Student: The target is the acyl carrier protein from Nocardioides.

Its sequence is: MTSAPHDDVHADIAELLAQIIEVPVSEITPQARFVEDLAVDSLSLLELVIGIEERFGVVIPDSEVIGLVRVEDATTYVVRAAV

The starting minibinder is: SNDEDIEELIDKLTDIVIKYFDEGDAEEVIKQIVDIVRNNPDVLDIFAKLTKLIEKYADGDPSGIAFFFEIMIPVAANYGVSLKDIFREYLKRQ

Tutor: Every structure here, and every verdict on whether a swap strengthens, weakens or maintains binding, is computed rather than measured.

Student: What does F69Y+L83F do to the binder?

Tutor: It brings a large predicted loss. Binder F69 originally rests against target L46, V65 and I66, and binder L83 also meets L46. The variant cannot be placed reliably on the target. A hydroxyl or extra bulk may suit this greasy patch poorly, but neither swap is tested alone.

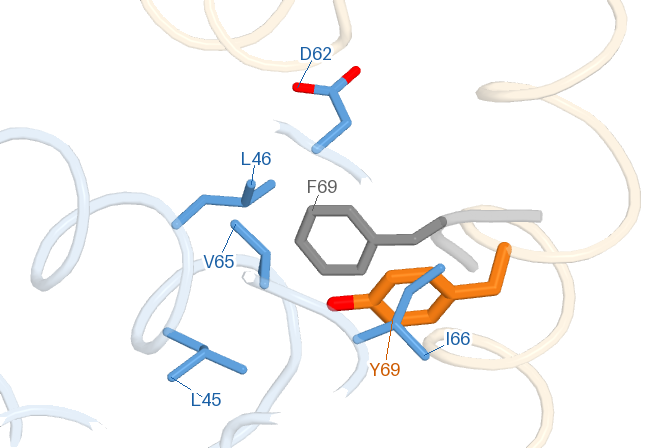
Binder F69Y beside target L45, L46, D62, V65 and I66, with the old side chain gray, the new one orange and target residues blue. These views use one predicted model apiece and draw its polar contacts as dashes; the description keeps to bonds found in a majority of the models.

Student: What about A66L?

Tutor: It comes out behind in the prediction. Binder A66, in helix 4, has no stable contact with the target, and with leucine the binding position becomes uncertain. The larger side chain may crowd its neighbors, though the contacts do not establish that.

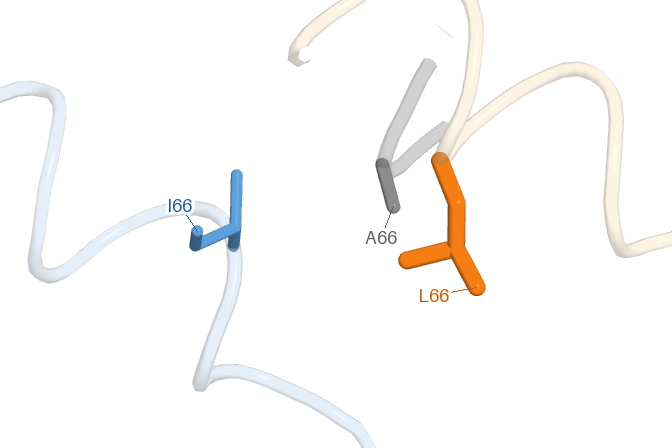
Binder A66L near target I66.

Student: And E70Y+K84N?

Tutor: The predicted loss is large. Binder E70 only grazes target I66, but binder K84, in helix 5, lies against target I50 and E53, forms salt bridges with E53 and D62, and hydrogen-bonds to the I60 backbone. Short, neutral asparagine probably cannot fill that role, although the variant gives no dependable arrangement to inspect.

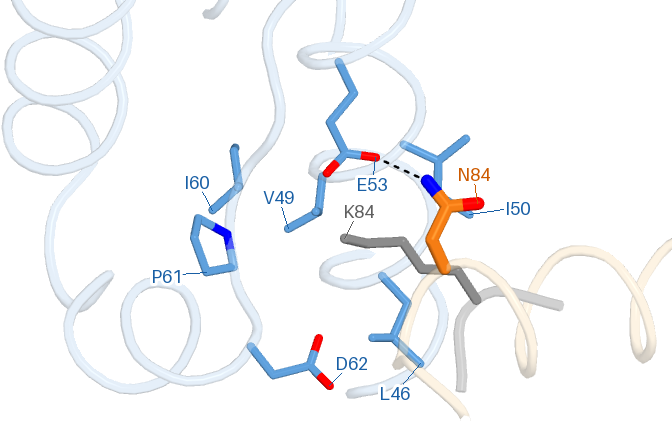
Binder K84N amid target residues including I50, E53, I60 and D62.

Student: How does I65V+L91K fare?

Tutor: It is a predicted gain, so this variant replaces the start as the parent sequence, the basis for new swaps and comparisons. Binder I65 contacts target V35, D41, S42 and L45, while the smaller valine keeps only V35. At binder position 91, a leucine with no lasting contact becomes a lysine that pairs with target E47. That salt bridge is a plausible cause, but valine could contribute too.

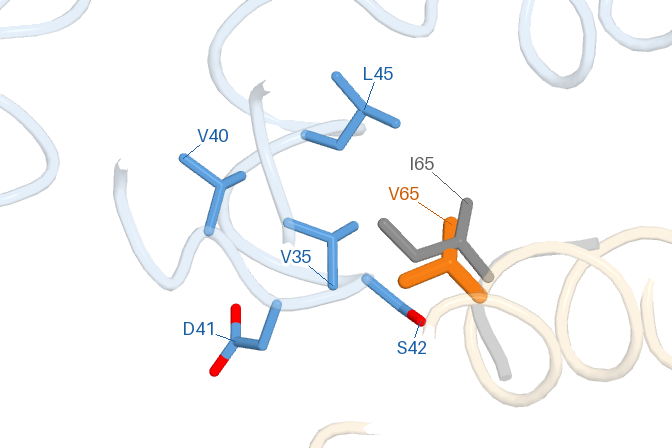
Binder I65V beside target V35, V40, D41, S42 and L45.

Student: What happens with V65A+F69V+K91F?

Tutor: It falls far behind in the prediction, with no trustworthy placement. The swaps shrink the binder side chains facing target V35 and the patch around target L46, and remove the charge paired with target E47. Any of these could matter.

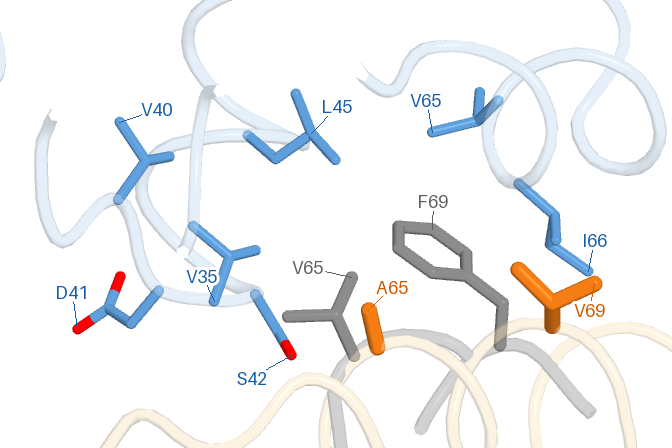
Binder F69V and V65A, laid onto the earlier design's pose, near target residues including V35, L45, V65 and I66.

Student: And D61A+F68Y+F87M?

Tutor: That gives a predicted loss. Binder F87 spans target L43, L46, E47 and I50, whereas methionine reaches only L43 and E47. Binder A61 picks up target D41 and binder Y68 adds target L43, but the binder shifts, and its F47, P62 and K84 each lose a contact. Reduced hydrophobic coverage may outweigh the additions.

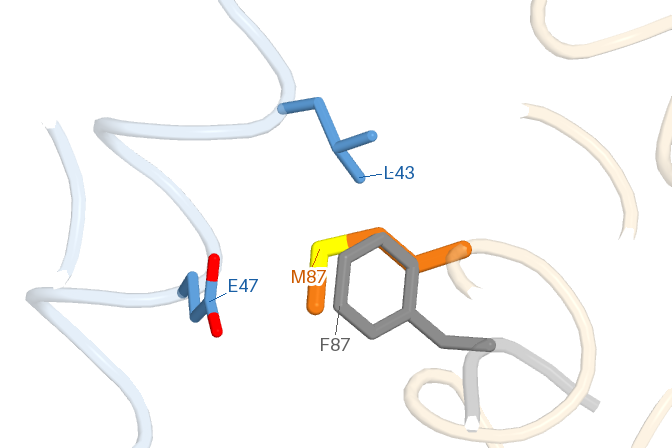
Binder F87M near target L43 and E47, with the old binder laid onto the new pose.

Student: What does P62N+R88Y do?

Tutor: It comes out behind the parent sequence in the prediction. Binder P62 sits against target V35 and E36, and asparagine retains only V35. Binder position 88 skims the target with either residue, while binder L83 loses target L46. Proline's rigidity may help, as may arginine's charge near target E53 and E54.

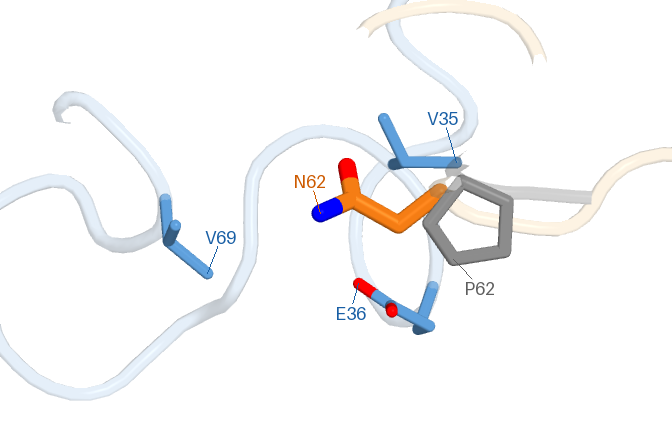
Binder P62N near target V35, E36 and V69.

Student: What about K84D alone?

Tutor: A large predicted loss follows, and the binder has no clear docking position. The swap puts a short, negative side chain where lysine bridged target E53 and D62. This single change shows that the position matters, probably because attraction becomes repulsion and the hydrogen bond to the target backbone is out of reach.

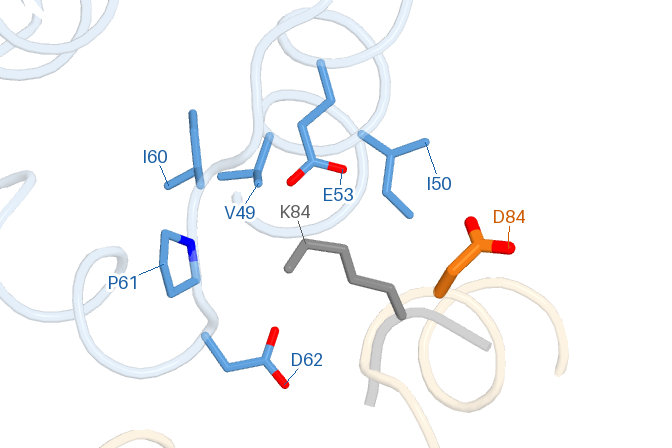
Binder K84D, laid onto the earlier design's pose, amid target residues including I50, E53, I60 and D62.

Student: How does E55K+G60N+D61T do?

Tutor: It comes out ahead in the prediction, and all three swaps join the parent sequence. Binder E55, in helix 3, hydrogen-bonds to target S42 but sits against the similarly negative D41. Lysine trades those bonds for a salt bridge with D41. Binder loop positions 60 and 61 only brush target V35 before and after, and binder Y90 loses target L43. The charge reversal seems the likeliest explanation, though it is not isolated.

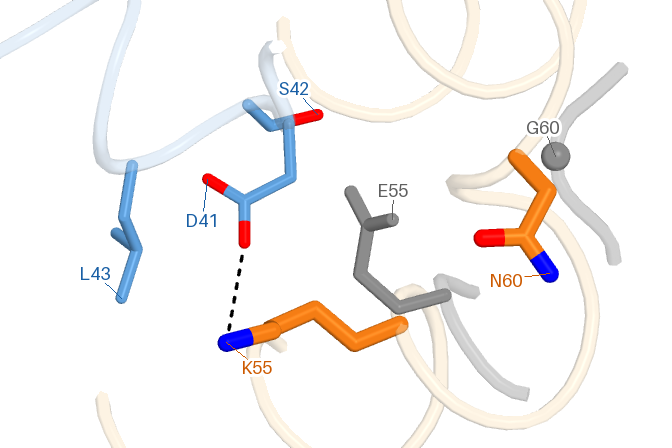
Binder E55K and G60N with target D41, S42 and L43.

Student: And F68L+F69Y+F87W?

Tutor: The result is a large predicted loss, without a reliable model of the complex. Together, these binder phenylalanines cover target S42, L43, L46, E47, I50, V65 and I66. The replacements remain largely hydrophobic, which suggests that this surface is sensitive to shape as well as greasiness.

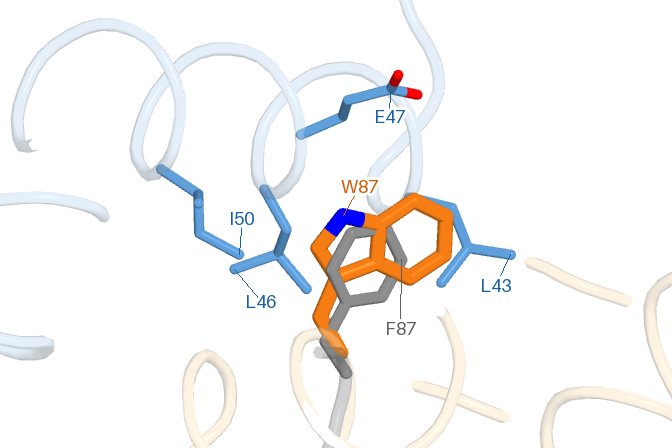
Binder F87W beside target L43, L46, E47 and I50.

Student: What comes of F47L+K84E?

Tutor: It is a predicted loss. Leucine at binder position 47 gives up phenylalanine's contact with target L43. Binder E84 still meets target I50, but loses lysine's salt bridges and backbone hydrogen bond and sits near the negative target E53. The bridge from binder K91 to target E47 also disappears. Glutamate's length may explain a milder loss than with K84D, but the surrounding sequences differ.

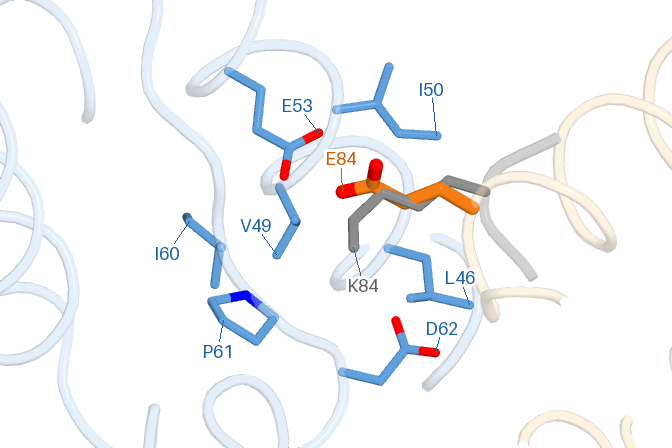
Binder K84E amid target residues including I50, E53, I60 and D62.

Student: What about F47Y+K55R+P62V?

Tutor: This variant ends up behind in the prediction. Binder Y47 makes only glancing contact with target L43, where phenylalanine rested. Binder R55 keeps the bridge to target D41 and adds L43, and binder V62 preserves proline's contacts with target V35 and E36. Looser packing at position 47 might contribute, but the contacts explain little.

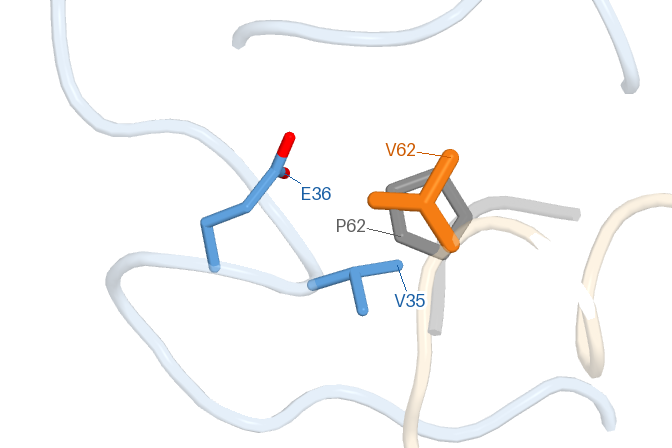
Binder P62V beside target V35 and E36.

Student: And V34K+D59P+F68H?

Tutor: The prediction puts it far behind. Binder D59 hydrogen-bonds to target S42 despite lying near the negative D41, and proline loses those contacts. Binder H68 gains a hydrogen bond to target S42 but drops phenylalanine's contact with L43. Binder F47 and F69 also lose target L43 and L46, respectively, while binder position 34 stays off the interface. A disturbed loop and poorer hydrophobic packing are both plausible causes.

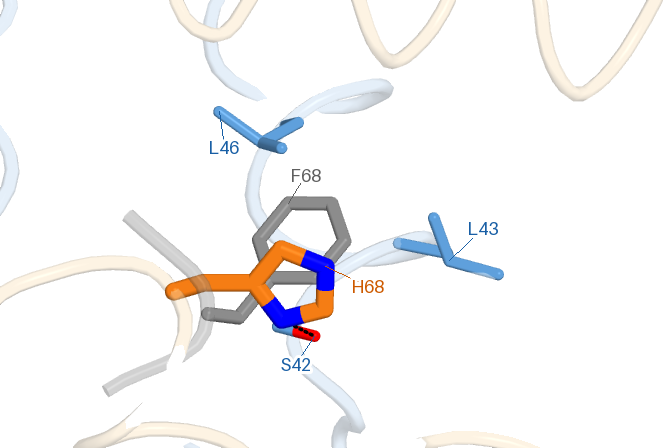
Binder F68H beside target S42, L43 and L46.

Student: How does K55V+A66L+F68N turn out?

Tutor: It shows a large predicted loss, and its placement is unresolved. The binder loses the charge facing target D41 and the ring against target S42 and L43. It also carries A66L, near target I66, which was unfavorable alone. Their shares cannot be separated.

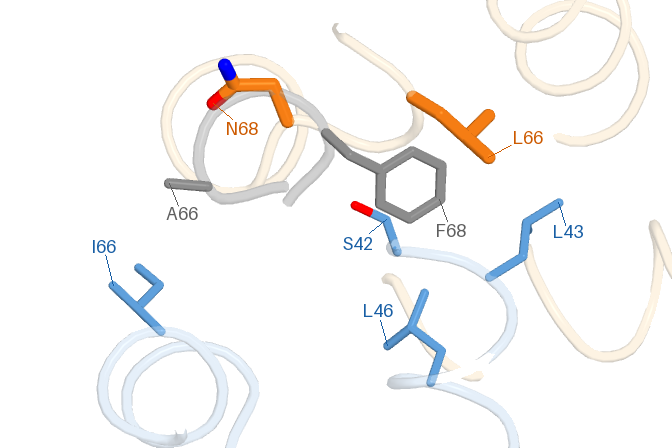
Binder F68N and A66L with target S42, L43, L46 and I66.

Student: What does K55R+F87L give?

Tutor: A large predicted loss. Binder R55 maintains the bridge to target D41, while binder L87 keeps target L46, E47 and I50 but no longer reaches L43. The contact change looks small for such an outcome. Every variant replacing binder F87 falls behind, suggesting that its ring fits well, but so do both variants containing K55R.

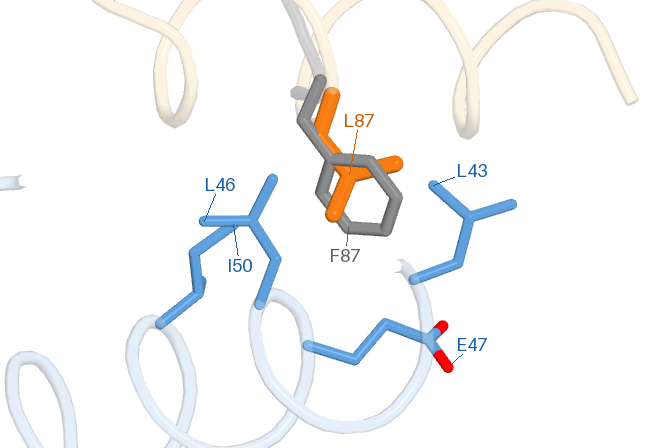
Binder F87L beside target L43, L46, E47 and I50.

Student: What about V34K alone?

Tutor: It yields a predicted gain and joins the parent sequence. Neither valine nor lysine at this helix 2 position makes a stable target contact, though binder N60 gains a hydrogen bond to the backbone of target A39. The effect is presumably indirect, perhaps a small structural adjustment or less repulsion between two acidic proteins. It also suggests that the loss with V34K+D59P+F68H comes from the other swaps.

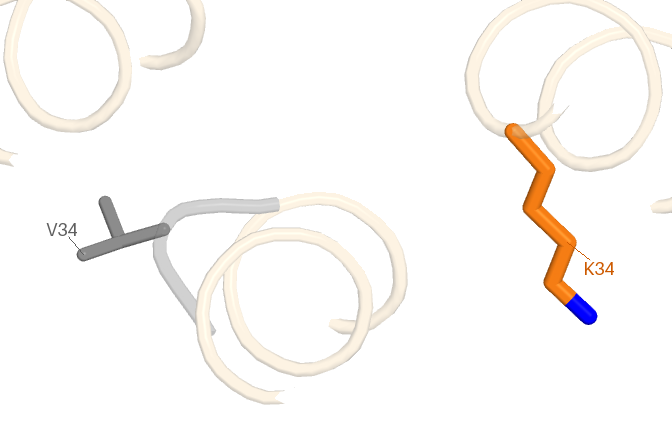
Binder V34K, with the old binder laid onto the new pose and no target residue close enough to draw.

Student: Which design is best overall?

Tutor: The one carrying V34K+E55K+G60N+D61T+I65V+L91K. It comes out far ahead of the start in the prediction, with a confidently modelled interface.

Its sequence is: SNDEDIEELIDKLTDIVIKYFDEGDAEEVIKQIKDIVRNNPDVLDIFAKLTKLIKKYADNTPSGVAFFFEIMIPVAANYGVSLKDIFREYKKRQ

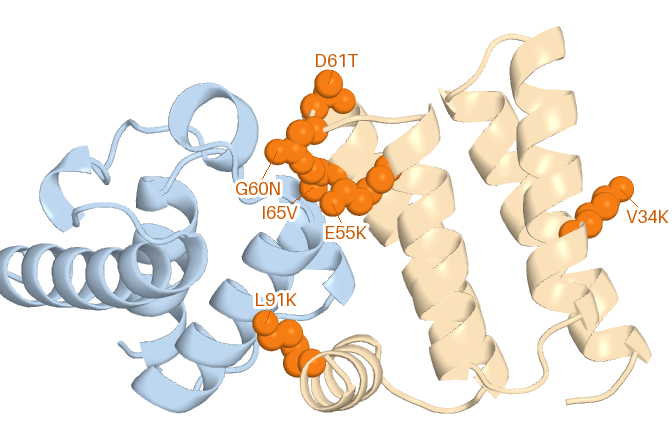
The final complex, with the target pale blue, the binder pale orange and side chains that differ from the start as orange spheres.

Student: So what does this target want from a binder?

Tutor: The predictions favor a closely fitted hydrophobic center. Binder F68, F69 and F87 cover target L43, L46, I50, V65 and I66, supported by binder F47, T51 and L83. At the edge, compact binder P62 and V65 meet target V35, and polar binder N60 bonds to the target backbone.

Around that center, they favor positive charges facing the target's acids: binder K84 with target E53 and D62, binder K55 with target D41, and binder K91 with target E47. Of these, K84 has the most direct evidence. Lysine is also favored at binder position 34, away from the interface.

On the binder, the predictions argue against an acid at 84 and leucine at 66. They also disfavor replacing P62, or making the interface phenylalanines smaller, larger or more polar, although those lessons rest on combined swaps.